Biochemist: The target is a DUF6318 domain-containing protein from Micrococcaceae: MPKMPAKAKKHDLEGAAEFTKYYFELIEYTSVTNESKPISKVSSSDCELCDEAIIEPAKHNKEKGGWNTGGAFDLSISSAQKEGPDEVWVSFTYLQAGGQVYDPDKTVRTTLEETSTPVVGSFFLGWKDGWRVNSVEFPES

The starting nanobody, numbered sequentially rather than by an antibody scheme, is: QVQLQESGGGLVQAGGSLRLSCAASGNISSTYIMGWYRQAPGKEREFVAAIILANLLQYADSVKGRFTISRDNAKNTVYLQMNSLKPEDTAVYYCASGYRKYWGQGTQVTVSS

The two are predicted to dock like this:
Amino acid sequence: MPKMPAKAKKHDLEGAAEFTKYYFELIEYTSVTNESKPISKVSSSDCELCDEAIIEPAKHNKEKGGWNTGGAFDLSISSAQKEGPDEVWVSFTYLQAGGQVYDPDKTVRTTLEETSTPVVGSFFLGWKDGWRVNSVEFPES
Amino acid sequence: QVQLQESGGGLVQAGGSLRLSCAASGNISSTYIMGWYRQAPGKEREFVAAIILANLLQYADSVKGRFTISRDNAKNTVYLQMNSLKPEDTAVYYCASGYRKYWGQGTQVTVSS
Repeated sequence: MPKMPAKAKKHDLEGAAEFTKYYFELIEYTSVTNESKPISKVSSSDCELCDEAIIEPAKHNKEKGGWNTGGAFDLSISSAQKEGPDEVWVSFTYLQAGGQVYDPDKTVRTTLEETSTPVVGSFFLGWKDGWRVNSVEFPES
Repeated sequence: QVQLQESGGGLVQAGGSLRLSCAASGNISSTYIMGWYRQAPGKEREFVAAIILANLLQYADSVKGRFTISRDNAKNTVYLQMNSLKPEDTAVYYCASGYRKYWGQGTQVTVSS
């Protein structure tokens, strides 16, 4: 399980950027292991995309058994901008490797296709004794 | 609240093609993730394909290479192009938004041998 680096615990723009990198490591951990409790602790209950894209799929896949492979991110932080004393927008791009979900009998159930062009996105982070993701936004491409 | 409207189902011979459409309206953040599921008589609803935005694609193994999911963000509409259809593809196809959160009414696809 990824551990939060010291820099990600700082209440400043560098801390927000380092936390964003850490959060992507948690996404990778969650997608491979289907253990969603660690990422849930740093995700706001108001973050629908966190729930729908990461947490709920991991819970469902854990119930079905089997295992997952792939899905690693190649992440680049573009900017971090204050919205208020406890709120930061972190903008980024990423590519995601392909992956597979296996049934317990070792057959492939689902295939994730790799991304061919960078995906642009942003996290809206909030600070309450540590960073958490409040929402995820994807601008029009 | 998200409302989903499927269209494009029908009767087709094995080897044929159909294109399903699902138009979404309502809360745009809940339409970032869209997908297709299907349910044959007497079976559980199963995953077919999903798309996040326009470029993160997932497919059930049984349809990979035959089905293609795509999205028109301007129309907030997702499509499922179904080629090389087989009798075992016969099912009601449901559009979903979010992770299995909002559902359309379904559209029947029947593939005759």

Structural biologist: Every structure and binding effect here is a computer prediction, not a measurement.

Biochemist: Tighter or looser binding after p.Ser30Gly/p.Ile33Leu/p.Leu56His/p.Tyr99Lys in the nanobody?

Structural biologist: Far looser, by prediction, with no reliable placement on the target. Originally, binder Ser30 hydrogen-bonds to target Glu48, Ile33 rests against target Leu49, Glu52 and Ala53, and Tyr99 covers target Glu52, Glu56, Pro57 and His60. Lysine may cover that helical surface poorly, but any of the edits could contribute.

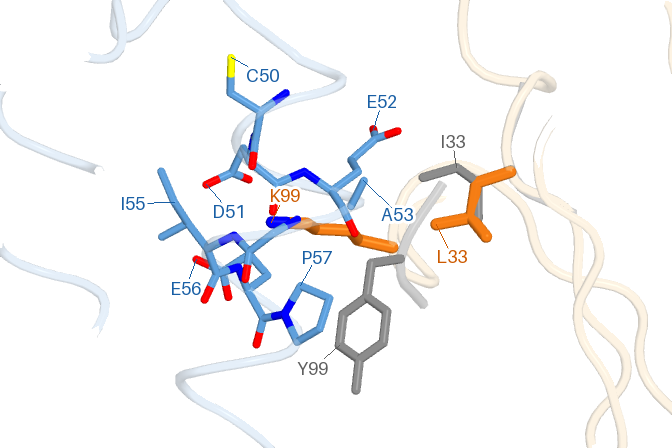
The edits p.Tyr99Lys/p.Ile33Leu are overlaid on the earlier pose near target Glu52, Ala53 and Glu56, with old side chains gray, new ones orange and target residues blue. Each close-up shows one of several predicted models, with close polar atoms joined by dashes; only those that persist from model to model count as bonds in the text.

Biochemist: Suppose we introduce p.Leu53Trp/p.Tyr99Phe. What happens to binding?

Structural biologist: It likely improves, and this becomes the working design. Binder Leu53 in CDR2 contacts target Phe138; the larger tryptophan keeps that contact, reaches Glu140 and hydrogen-bonds to the Pro139 backbone. In CDR3, Phe99 preserves tyrosine's packing and adds a backbone hydrogen bond to target Glu52. Either edit could supply the gain.

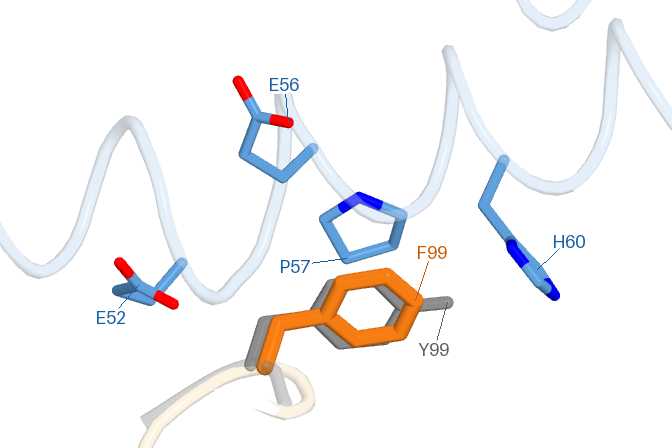
The edit p.Tyr99Phe is shown with target Glu52, Glu56, Pro57 and His60.

Biochemist: With p.Ala54Gly, should we expect improvement?

Structural biologist: No, expect no meaningful change, so the working design keeps alanine. Neither residue makes a consistent target contact from this CDR2 position.

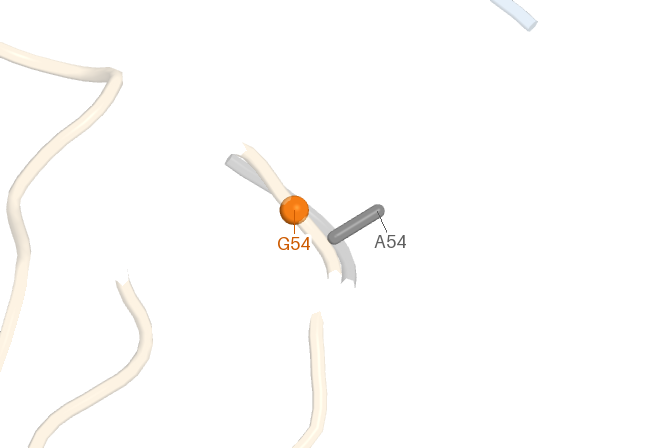
The edit p.Ala54Gly is shown with no target residue nearby.

Biochemist: How does p.Lys101Asn compare with the working design?

Structural biologist: It probably underperforms by a wide margin. Lys101 in CDR3 forms salt bridges with target Glu48 and Glu52, whereas the variant has no dependable bound arrangement. Shorter, neutral asparagine cannot replace those bridges, suggesting that this acidic patch needs a positive partner.

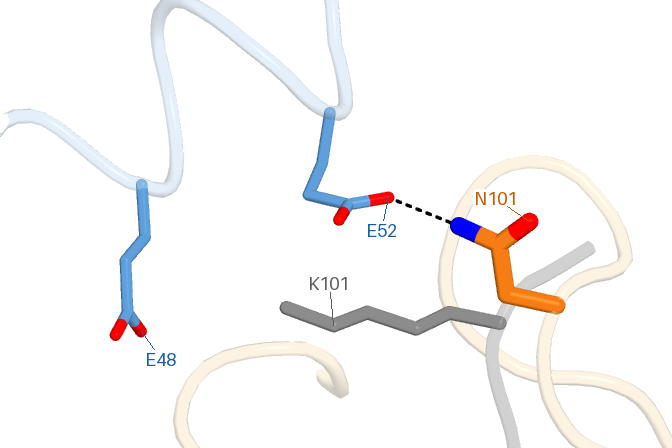
The edit p.Lys101Asn is shown with target Glu48 and Glu52.

Biochemist: What's the binding outcome of p.Ser30Gly/p.Trp53Val/p.Leu56Lys/p.Arg100Lys?

Structural biologist: A large predicted reduction, with the new contacts uncertain. Valine offers much less surface than binder Trp53 to target Phe138, and lysine puts a charge where binder Leu56 meets target Gln96 and Leu112. Both are plausible costs, though neither is isolated.

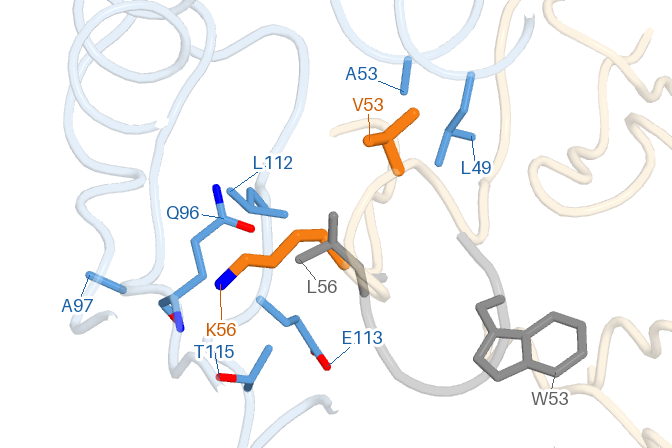
The edits p.Trp53Val/p.Leu56Lys are overlaid on the earlier pose near target Leu49, Gln96 and Leu112.

Biochemist: What is the net effect of p.Leu57Lys/p.Tyr59Asn/p.Gly98Pro/p.Phe99Tyr?

Structural biologist: A large loss in modelled binding, leaving no trustworthy pose. In the working design, binder Leu57 and Tyr59 pair backbone to backbone with target Glu113 and Thr111. New side chains might unsettle that pairing, or proline might distort CDR3. Tyrosine at 99 already fits in the starting design, so it is a weaker suspect.

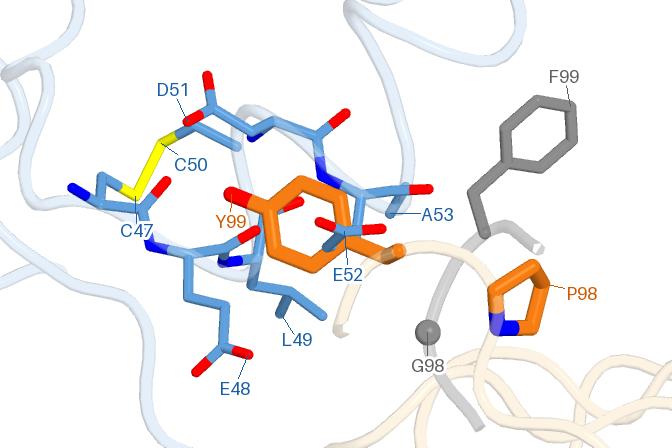
The edits p.Phe99Tyr/p.Gly98Pro are overlaid on the earlier pose near target Glu48, Leu49 and Glu52.

Biochemist: Tighter or looser after p.Phe99Ile/p.Arg100Leu?

Structural biologist: Much looser, the prediction says, and the placement is unresolved. Binder Phe99 lies across the target's helical surface, while Arg100 only grazes target His60. Trading a flat ring for branched isoleucine may spoil packing, although removing a positive charge could also matter.

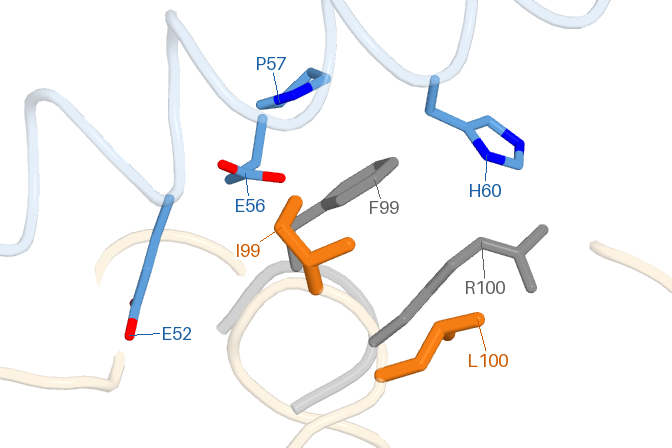
The edits p.Phe99Ile/p.Arg100Leu are shown with target Glu52, Glu56, Pro57 and His60.

Biochemist: Suppose we make p.Ile33Thr/p.Ala54Gly/p.Leu56Ser/p.Gln58Ile. What happens?

Structural biologist: Binding is predicted to improve, and all four edits join the working design. In CDR1, Thr33 keeps only target Glu52 among isoleucine's partners. In CDR2, Gly54 brushes target Phe138 and Ser141, Ser56 exchanges leucine's packing for a hydrogen bond to target Gln96, and Ile58 reaches target Thr110 as well as Leu112.

Elsewhere, binder Trp53 gains target Ile27 and Phe123, and binder Ser30 switches from target Glu48 to Glu52. Binder Phe99 loses its backbone hydrogen bond, and Lys101 its bridge to target Glu48. Smaller neighbours may let the tryptophan settle deeper, but no single edit earns the credit.

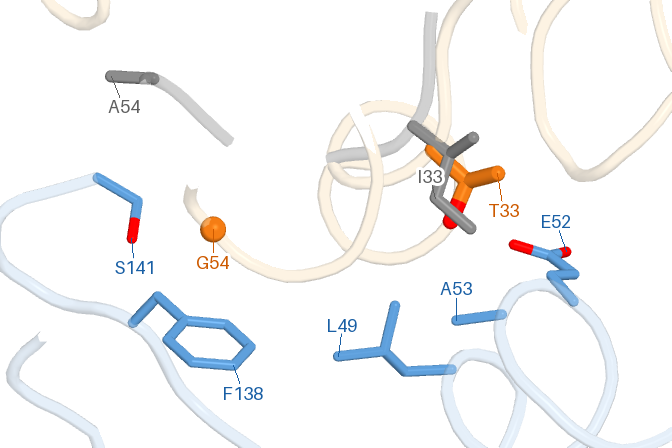
The edits p.Ile33Thr/p.Ala54Gly are shown with target Leu49, Glu52, Ala53, Phe138 and Ser141.

Biochemist: Should we expect p.Gly54Glu to improve the binder?

Structural biologist: No, expect a steep decline, with no convincing docked position. Binder Gly54 now sits close to target Phe138 and Ser141, where a long, charged side chain may not fit.

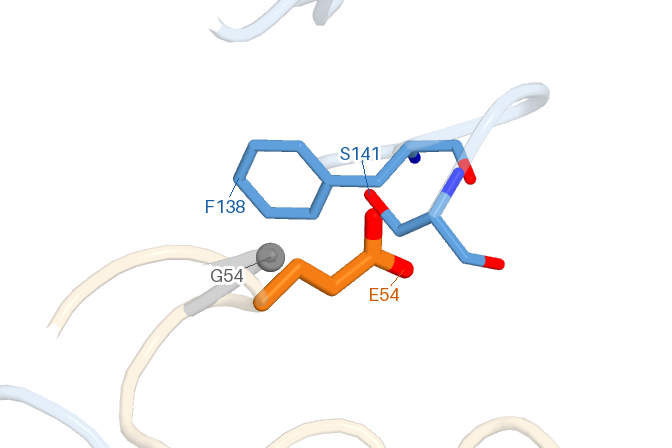
The edit p.Gly54Glu is overlaid on the earlier pose near target Phe138 and Ser141.

Biochemist: How does p.Gly54Ser compare with the working design?

Structural biologist: It probably falls far short, and its contacts cannot be assigned. Even small serine seems unwelcome beside target Phe138. Since alanine and glycine are interchangeable in the earlier design, I infer that the new surroundings require glycine's size or backbone freedom.

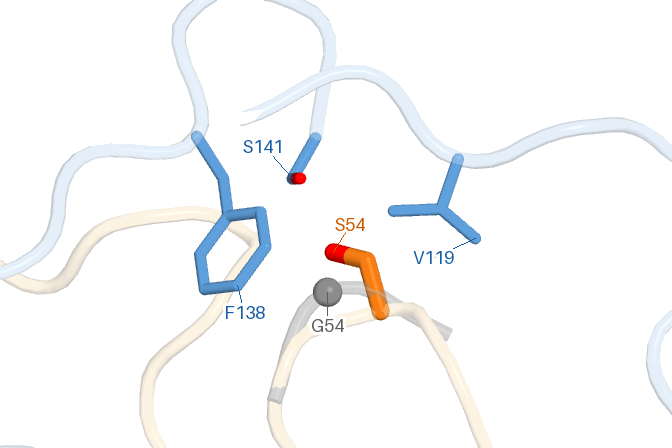
The edit p.Gly54Ser is overlaid on the earlier pose near target Val119, Phe138 and Ser141.

Biochemist: What's the binding outcome of p.Leu57Ile?

Structural biologist: No meaningful predicted shift, so leucine stays. Isoleucine keeps the backbone hydrogen bond to target Glu113 and adds packing there, while binder Lys64 loses its salt bridge to that glutamate. These changes may offset each other.

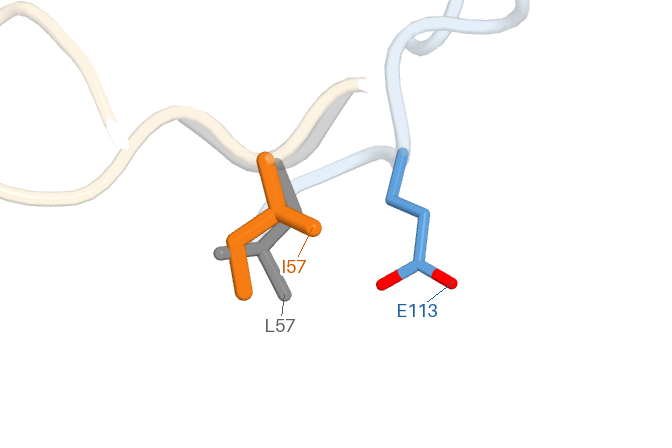
The edit p.Leu57Ile is shown with target Glu113.

Biochemist: What is the net effect of p.Ile52Leu/p.Gly98Gln?

Structural biologist: A heavy predicted loss, without a settled pose. Binder Ile52 leans against target Ala53, and binder Gly98 skims target Glu52. Different branching at 52 or added bulk at 98 could disturb the fit, but these sparse contacts don't establish the cause.

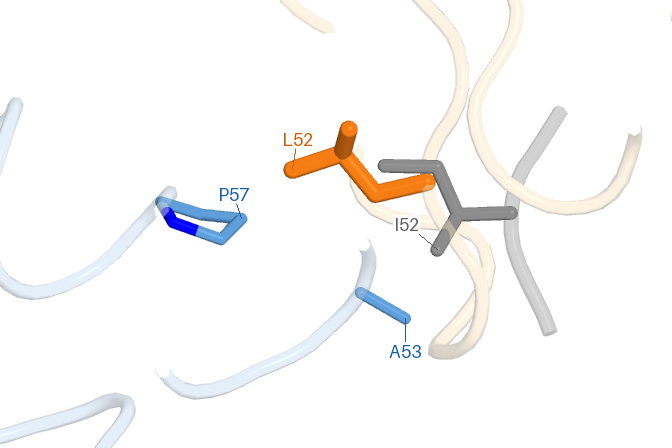
The edit p.Ile52Leu is shown with target Ala53 and Pro57.

Biochemist: Tighter or looser after p.Tyr32Lys/p.Leu57Val/p.Tyr59Gln/p.Phe99Tyr?

Structural biologist: Far looser is the expectation, and the new interface is undefined. Binder Tyr32 contacts target Leu49, and binder Tyr59 lies against target Glu113. Replacing both rings with flexible polar chains may weaken both patches, though the other edits could contribute.

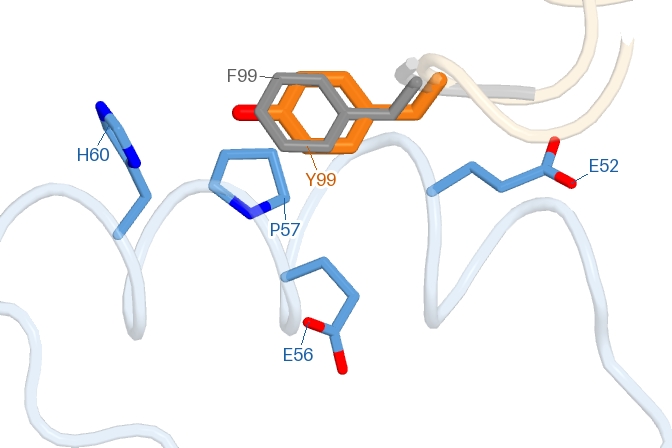
The edit p.Phe99Tyr is shown with target Glu52, Glu56, Pro57 and His60.

Biochemist: Suppose the binder carries p.Ser30Asn/p.Leu57His/p.Tyr59Phe/p.Phe99Leu. What happens?

Structural biologist: Predicted binding weakens sharply, and no credible complex emerges. Asparagine may disrupt binder Ser30's hydrogen bond to target Glu52, and leucine may cover the helical surface less well than Phe99. The CDR2 edits prevent a firm attribution.

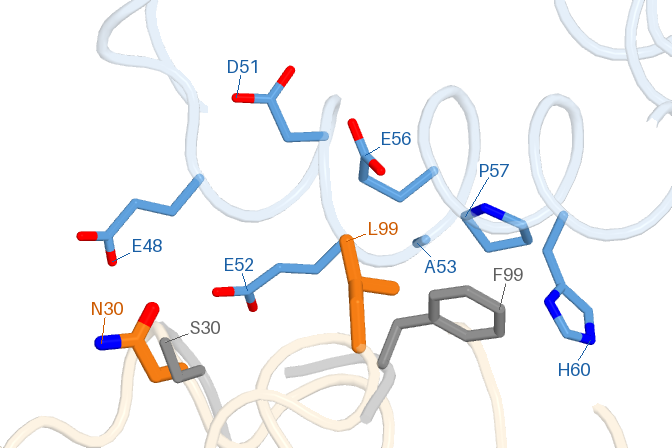
The edits p.Phe99Leu/p.Ser30Asn are overlaid on the earlier pose near target Glu48, Glu52, Glu56 and His60.

Biochemist: Should we expect improvement from p.Leu57Thr/p.Tyr59His?

Structural biologist: No, expect a large decline, with the binder's position uncertain. Both original residues hydrogen-bond through their backbones, to target Glu113 and Thr111. The replacements have the same backbone groups, so the side chains apparently matter too, perhaps by holding this stretch in shape.

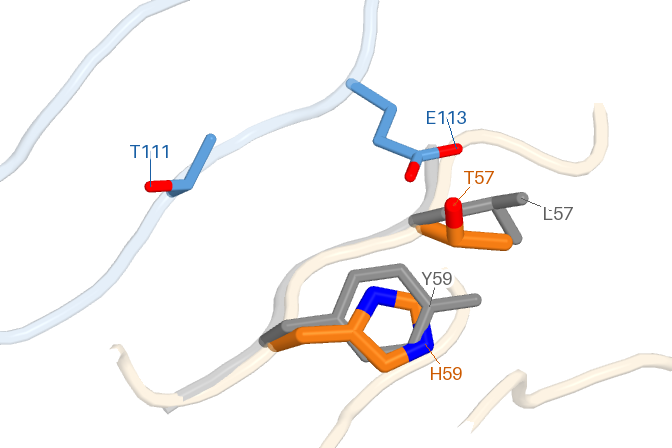
The edits p.Tyr59His/p.Leu57Thr are overlaid on the earlier pose near target Thr111 and Glu113.

Biochemist: How does p.Ser56Gly/p.Phe99Leu compare with the working design?

Structural biologist: It probably does far worse, and cannot be placed reliably. Glycine removes the side chain from binder Ser56, which hydrogen-bonds to target Gln96, and leucine removes the ring over target Pro57 and His60. Either loss could be responsible.

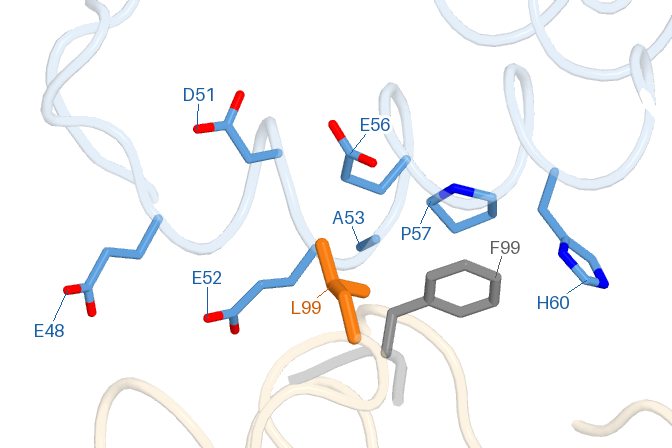
The edit p.Phe99Leu is overlaid on the earlier pose near target Glu52, Glu56, Pro57 and His60.

Biochemist: What's the binding outcome of p.Thr31Ile?

Structural biologist: A predicted improvement, which the working design adopts. Neither residue at this CDR1 position consistently touches the target. However, neighbouring Tyr32 gains a hydrogen bond to the backbone of target Phe138, while binder Ser30 loses its bond to target Glu52 and binder Ile58 leaves target Leu112. The benefit may come indirectly, through loop shape.

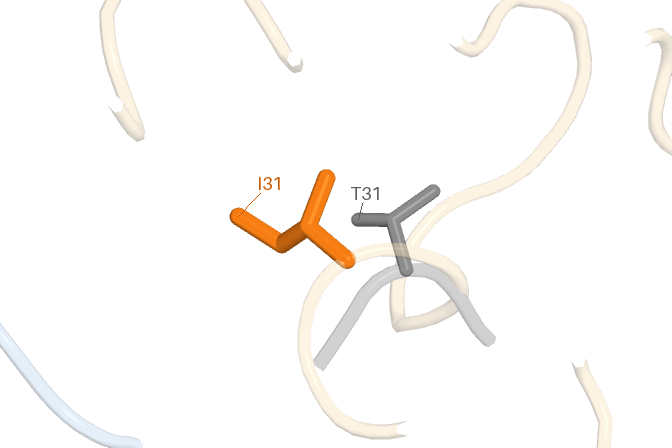
The edit p.Thr31Ile is shown with no target residue nearby.

Biochemist: Which design is best overall?

Structural biologist: The one carrying p.Thr31Ile/p.Ile33Thr/p.Leu53Trp/p.Ala54Gly/p.Leu56Ser/p.Gln58Ile/p.Tyr99Phe. It has a confidently modelled interface and is predicted to bind far better than the start: QVQLQESGGGLVQAGGSLRLSCAASGNISSIYTMGWYRQAPGKEREFVAAIIWGNSLIYADSVKGRFTISRDNAKNTVYLQMNSLKPEDTAVYYCASGFRKYWGQGTQVTVSS

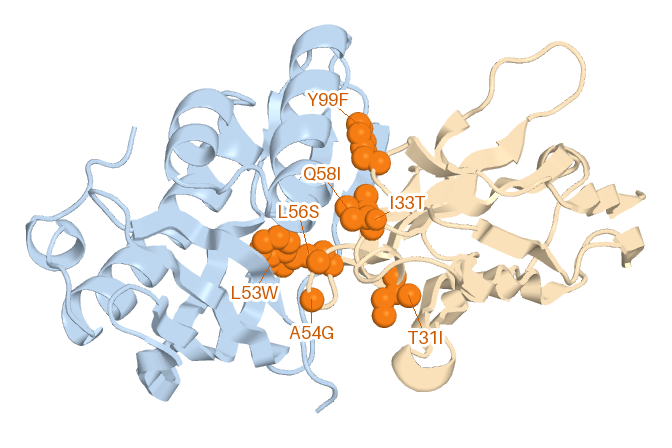
The final complex has the target in pale blue and the binder in pale orange, with changed side chains as orange spheres.

Biochemist: What does this target want from a binder?

Structural biologist: The predictions favor two aromatic anchors. Binder Trp53 sits among the target's hydrophobic Ile27, Leu49, Ala53, Ile54, Phe123, Val136 and Phe138, while binder Phe99 covers target Glu52, Glu56, Pro57 and His60. They also favor positive Lys101 opposite target Glu52, Tyr32 against target Leu49 and Phe138, and small, polar Ser56 beside target Gln96, with Ile31 apparently helping indirectly.

Binder residues 57, 59 and 61 pair their backbones with target Glu113, Thr111 and Arg109, with leucine or isoleucine suiting 57 and tyrosine retained at 59. The clearest things to avoid are losing the lysine at 101 and, in the final setting, replacing glycine at 54. Designs with nonaromatic residues at 99 or larger ones at 98 also fare poorly in the predictions, though those edits always come with others.